# Reading a nanobody interface on an acyl-CoA thioester hydrolase

The target is an acyl-CoA thioester hydrolase from Actinomycetes. The binding site spans several beta strands and the loops beside them.

Target sequence: MTELPRRDPESGLPFAEVTRRIEWSDTDASGHHHNSVVWRFVESCEAQLFRELGYLESYFNGAPRVHQTVDYENKLYFGQNTTTKVGLTKVGNSSLSFWFELWGEEQGDRPRRRAASGRFVTVHVAQGTETAIPWPDDLRQALLGTATSD

Starting nanobody: EVQLVESGGGLVQPGGSLRLSCAASGFTGDILFMSWVRQAPGKGLEWVATIWIDDGATDYVDSVKGRFTISRDNAKKSLYLQMNSLRAEDTAVYYCAAFDEGRHGTFLRFPYRGQGTLVTVSS

Residues are numbered sequentially along each chain, without an antibody numbering scheme. Each mutant is built from the best design so far, called the reference, and compared with it. All structures and binding effects here are computed predictions about the interface, not measurements.

## CDR3 and the edge of CDR2

Gly105Tyr, in the binder's CDR3 loop, is predicted to weaken binding. The glycine forms a backbone-to-backbone hydrogen bond with target Ala132. A bulky ring may disturb that close approach, but the mutant cannot be placed reliably on the target.

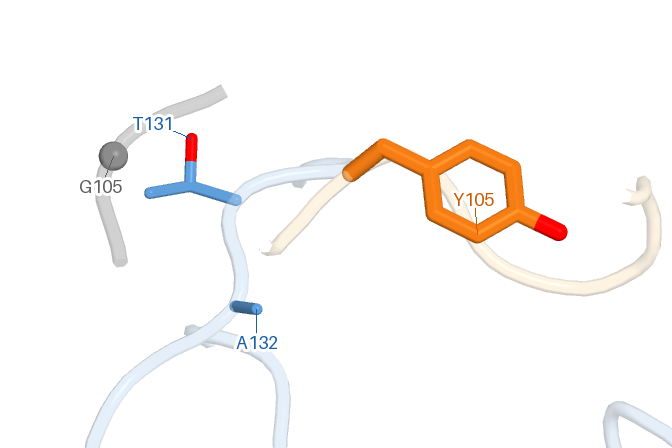
Gly105Tyr overlaid on the reference pose, with the old residue in gray, the new in orange, and target Thr131 and Ala132 in blue. Each close-up shows one of several predicted models, with close polar atoms joined by dashes; the description keeps to bonds found in a majority of the models.

Leu108Asn leaves predicted affinity about the same. Neither side chain holds a steady contact with the target. Nearby binder Thr106 comes to rest against target Glu130, to no clear benefit, and the swap is not kept.

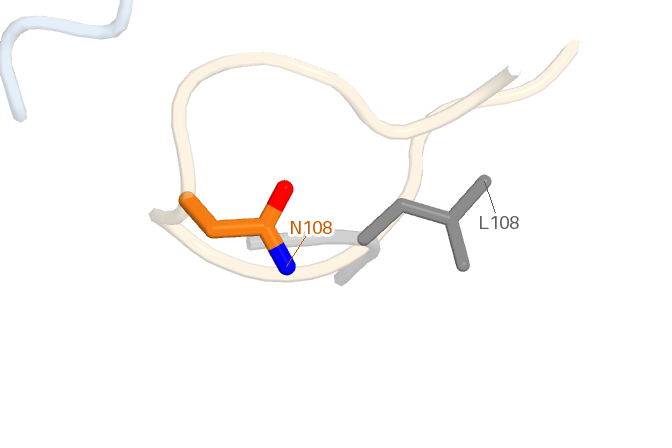
Leu108Asn in an overlay, with no target residue close enough to draw.

In CDR2, Asp54Ser has a neutral predicted effect. The aspartate only grazes target Lys90, while the serine hydrogen-bonds to target Thr89. Binder Trp52 and Phe107 also gain some packing, yet the reference stays as it is.

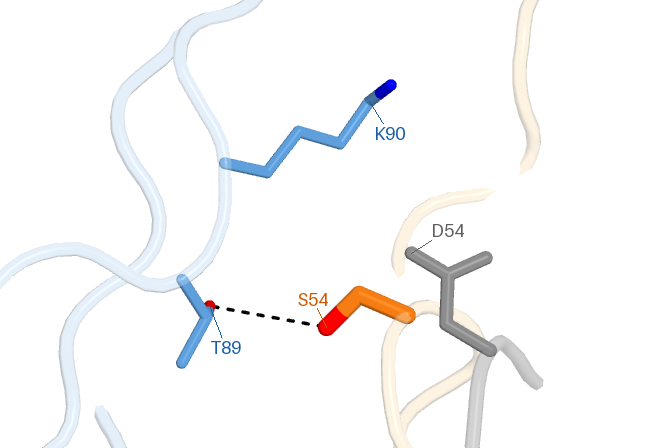
Asp54Ser beside target Thr89 and Lys90.

With Gly102Tyr, back in CDR3, predicted affinity decreases. This glycine has no lasting target contact, and the mutant's pose is uncertain, so contacts do not explain the loss. The loop may need glycine's small size or flexibility.

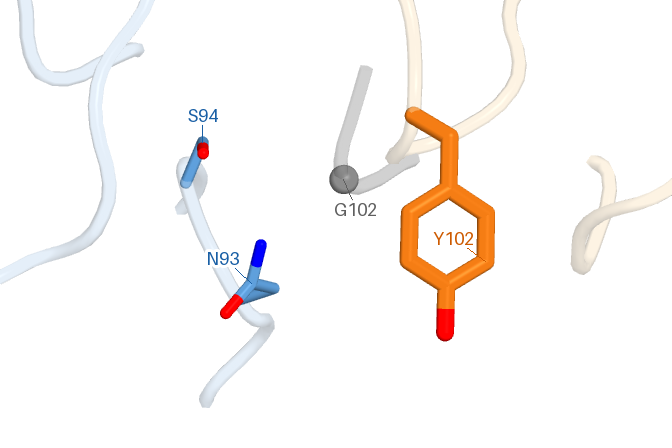
Gly102Tyr overlaid on the reference pose near target Asn93 and Ser94.

Phe107Ser makes little difference to predicted binding and is set aside. The phenylalanine lies against target Val66, Val123, Glu130, Thr131 and Ala132, whereas serine merely brushes Glu130. Binder Leu108 now leans on that glutamate, which may compensate in part. A residue with many contacts can still be replaceable.

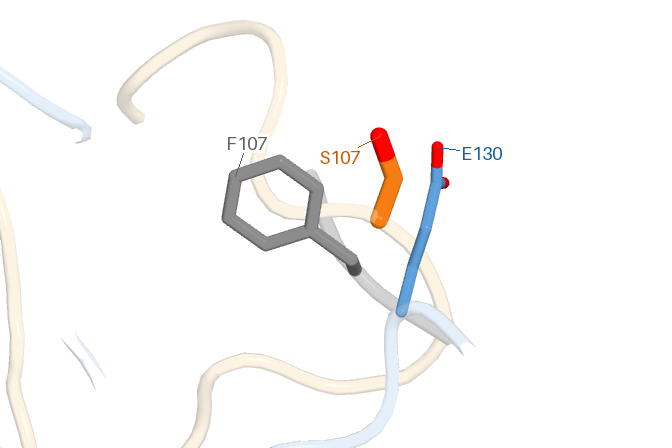
Phe107Ser in an overlay beside target Glu130.

## The strand face and its flanking loops

The predicted effect of Trp52Tyr, in CDR2, is negative. The tryptophan covers target His67, Arg119 and Val121 on the strands, and the mutant has no dependable pose. Tyrosine is also aromatic, but its smaller ring may not span the same surface.

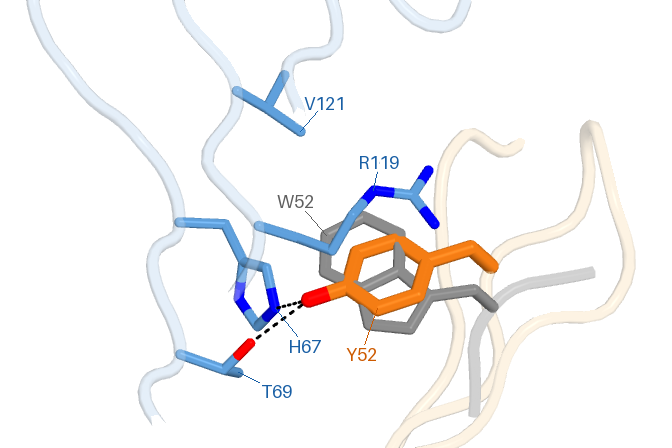
Trp52Tyr with target His67, Thr69, Arg119 and Val121.

Glu101Gln + Gly105Leu is predicted to weaken binding sharply. In the reference, Glu101 of CDR3 nestles against target Gly92, Asn93 and Ser95 and hydrogen-bonds to the Asn93 backbone, while binder Gly105 bonds to target Ala132. The new contacts are uncertain, and the loss cannot be assigned to either swap.

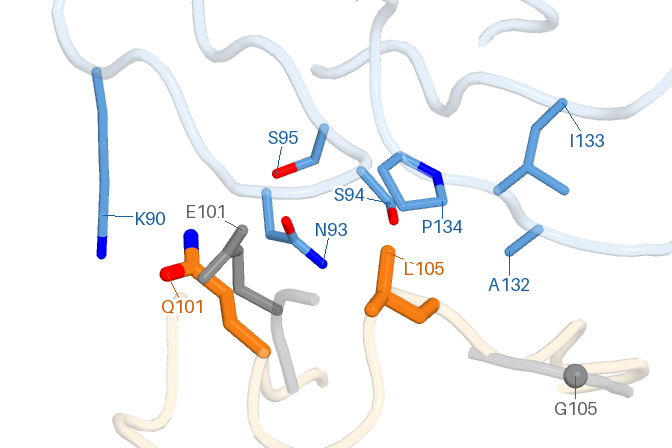
Glu101Gln + Gly105Leu overlaid on the reference pose, near target residues including Asn93, Ser95 and Ala132.

Glu101Tyr brings a large decrease in predicted affinity. No trustworthy pose shows what replaces the glutamate's hydrogen bond to target Asn93. A rigid ring is probably a poor substitute for a flexible carboxylate against this polar loop.

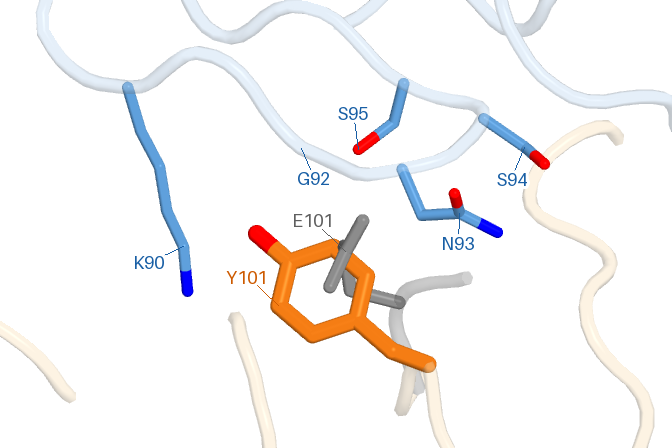
Glu101Tyr overlaid on the reference pose by target Lys90 and Gly92 through Ser95.

Glu101Leu also has a negative predicted effect, though a smaller one. Its placement is again unclear. Leucine is nearer glutamate in size, but its side chain cannot hydrogen-bond, which suggests that both fit and polarity matter here.

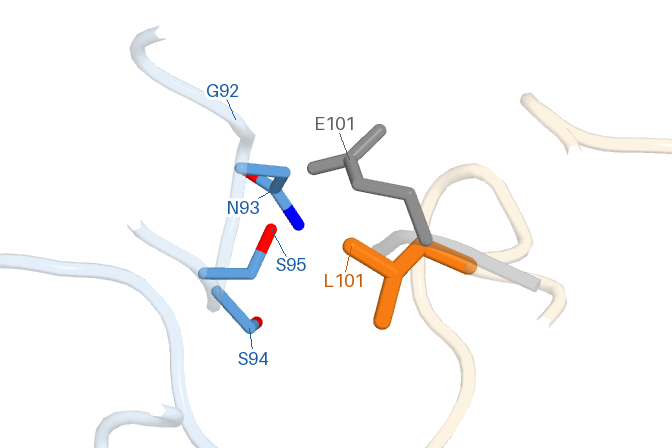
Glu101Leu overlaid on the reference pose by target Gly92 through Ser95.

Predicted affinity decreases with Arg109Glu, in CDR3. The arginine forms a salt bridge with target Glu130. Reversing the charge could turn attraction into repulsion, although the mutant's pose is too doubtful to confirm it.

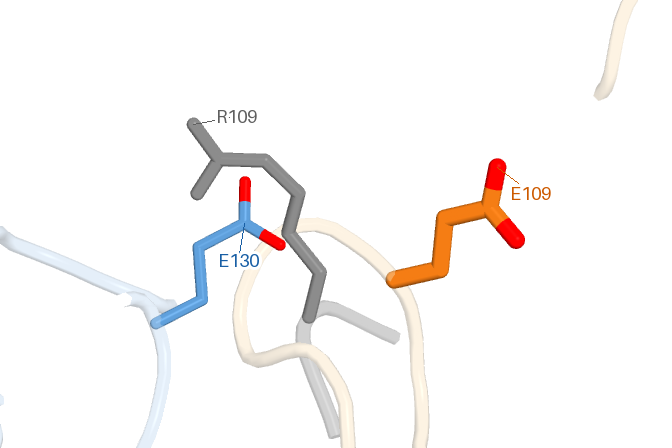
Arg109Glu beside target Glu130.

Phe99Ser, near the start of CDR3, is predicted to weaken binding greatly. The phenylalanine sits on a hydrophobic patch formed by target Val66 and Val123. The mutant cannot be positioned with confidence, but a small polar serine would presumably cover that patch poorly.

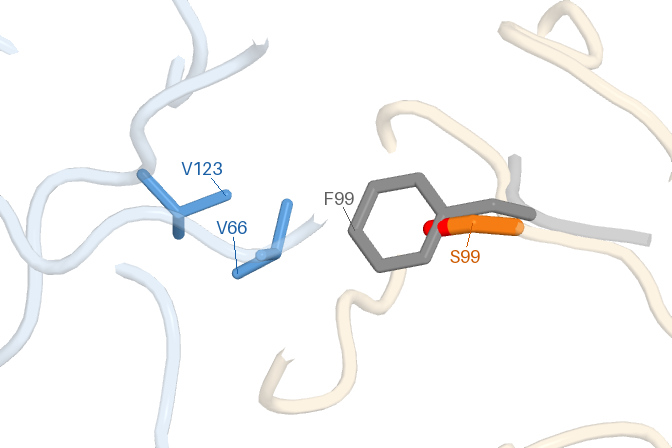
Phe99Ser with target Val66 and Val123.

For Trp52Glu, the predicted effect is strongly negative. The ring over target His67, Arg119 and Val121 is gone, and no reliable pose emerges. Glutamate could in principle pair with the arginine, but this result and the milder loss with tyrosine point to a need for broad aromatic packing.

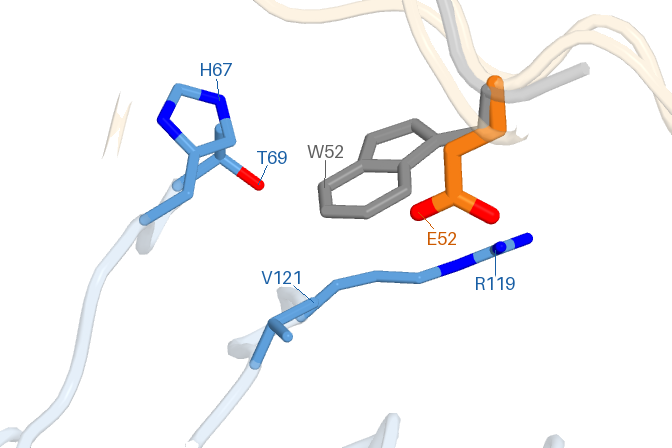
Trp52Glu overlaid on the reference pose with target His67, Thr69, Arg119 and Val121.

Asp54Trp + Phe99Val lowers predicted affinity steeply. One swap adds bulk near target Lys90, and the other shrinks the side chain facing target Val66 and Val123. Losing the phenyl ring would fit the Phe99Ser result, but the pose is unresolved and either swap could contribute.

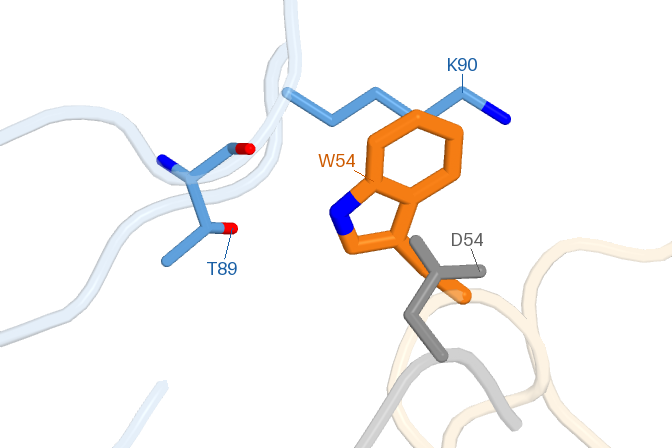
The Asp54Trp swap with target Thr89 and Lys90.

## The middle of CDR3

Thr106Arg leaves predicted binding essentially unchanged. The threonine has only a glancing contact with target Glu130, and the arginine finds no steady partner. An opposite charge nearby does not guarantee a salt bridge. The starting nanobody remains the reference.

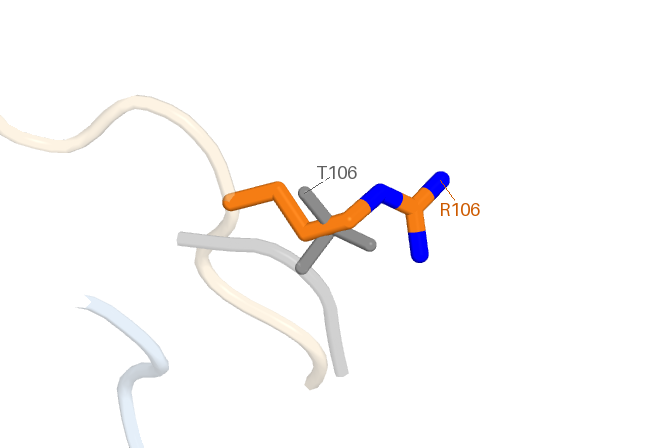
Thr106Arg, with no target residue near enough to show.

Arg103Phe is predicted to strengthen binding greatly, and this mutant becomes the reference. The arginine has no stable target contact, whereas the phenylalanine rests on target Ala132, plausibly burying nonpolar surface.

Contacts shift elsewhere too. Target Thr69 gains packing from binder Thr50 and Trp52 and a hydrogen bond from Trp52, while losing its contact with binder Trp47 and its hydrogen bond to binder Asp59. The salt bridge from binder Lys65 to target Asp71 also disappears. The gain may therefore reflect more than the new ring's own contact.

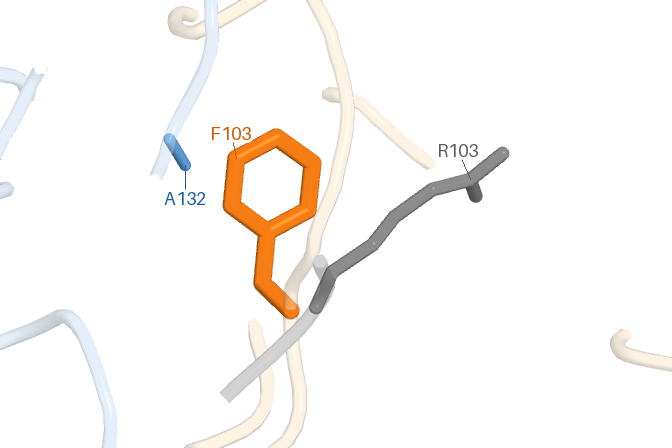
Arg103Phe beside target Ala132.

## CDR2 and CDR3 across the strands

Ala57Arg, in CDR2, increases predicted affinity and joins Phe103 in the reference. Alanine makes no steady contact, but arginine stretches along target Ser117, Gly118 and Arg119, hydrogen-bonding to both the backbone and side chain of Ser117. These contacts appear to outweigh the like charge of target Arg119 close by.

Among other shifts, binder Trp47 and Asp59 recover their lost interactions with target Thr69, while binder Asp54 loses a salt bridge to target Arg119.

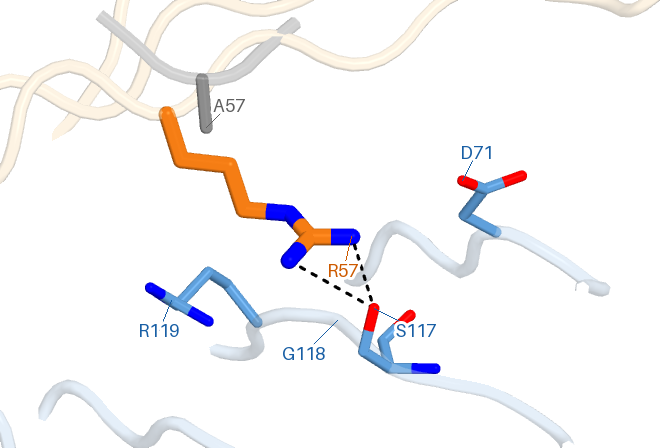
Ala57Arg with target Asp71, Ser117, Gly118 and Arg119.

The predicted effect of Phe107Ile + Leu108Asn is positive, and both CDR3 swaps are carried forward. In the reference they modify, Phe107 and Leu108 only skim target Glu130. Ile107 settles onto target Val66 and Val123 and forms a backbone-to-backbone hydrogen bond with Glu130, while Asn108 lightly touches target Val66.

A branched hydrophobic side chain seems well suited to those valines. However, Leu108Asn alone was neutral in a different background, and Phe107Ile is never tested alone, so the credit belongs to the pair.

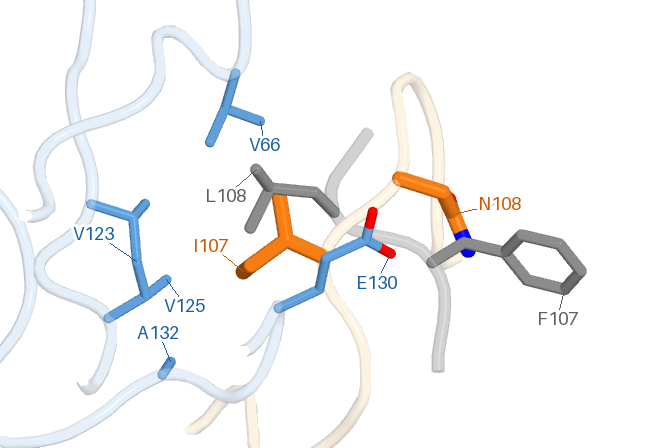
Phe107Ile + Leu108Asn in an overlay with target Val66, Val123, Val125, Glu130 and Ala132.

Arg57Tyr is predicted to weaken binding substantially, so the arginine stays. Tyrosine still lies against target Gly118 and Arg119 but makes no hydrogen bonds to target Ser117. Binder Thr50 and Trp52 also lose their hydrogen bonds to target His67 and Thr69, respectively. Since arginine outperforms both alanine and tyrosine, the position probably rewards a long, flexible hydrogen-bond donor.

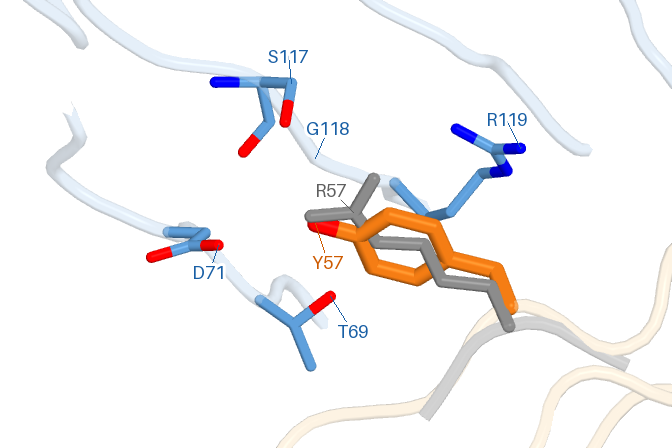
Arg57Tyr with target Thr69, Asp71, Ser117, Gly118 and Arg119.

## The whole interface

The best design carries Ala57Arg + Arg103Phe + Phe107Ile + Leu108Asn. Its predicted binding is far stronger than the starting nanobody's, and its interface is modelled with confidence.

Final sequence: EVQLVESGGGLVQPGGSLRLSCAASGFTGDILFMSWVRQAPGKGLEWVATIWIDDGRTDYVDSVKGRFTISRDNAKKSLYLQMNSLRAEDTAVYYCAAFDEGFHGTINRFPYRGQGTLVTVSS

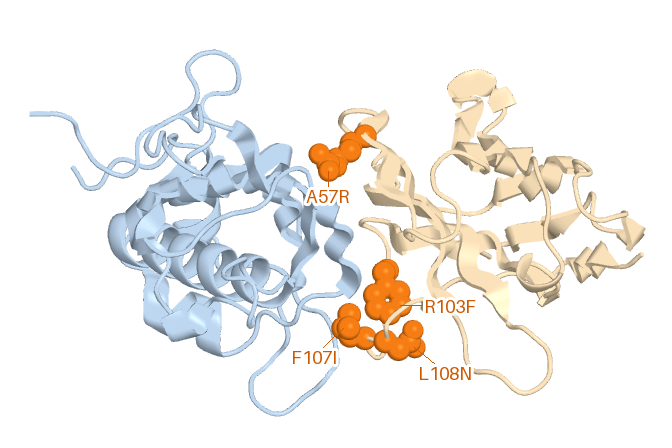
The final complex, with the target in pale blue, the binder in pale orange and the changed side chains as orange spheres.

On the target's strands, the predictions favor large aromatic side chains: binder Trp52 over target His67, Arg119 and Val121, and binder Phe99 on target Val66 and Val123. Binder Ile107, introduced together with Asn108, shares that valine patch. They also favor phenylalanine over arginine at binder position 103, although it has no steady target contact in the final model and may act partly through loop shape.

Around this core, the predictions favor polar side chains that reach specific partners: binder Arg57 for target Ser117, and binder Glu101 for target Asn93 and Ser95. They argue against shrinking the binder's rings at 52 and 99, putting tyrosine at 57 or in place of the glycines at 102 and 105, and replacing Glu101 with a hydrophobic or aromatic residue. A negative charge at binder position 109 is also disfavored, even though the original salt bridge there is absent from the final model.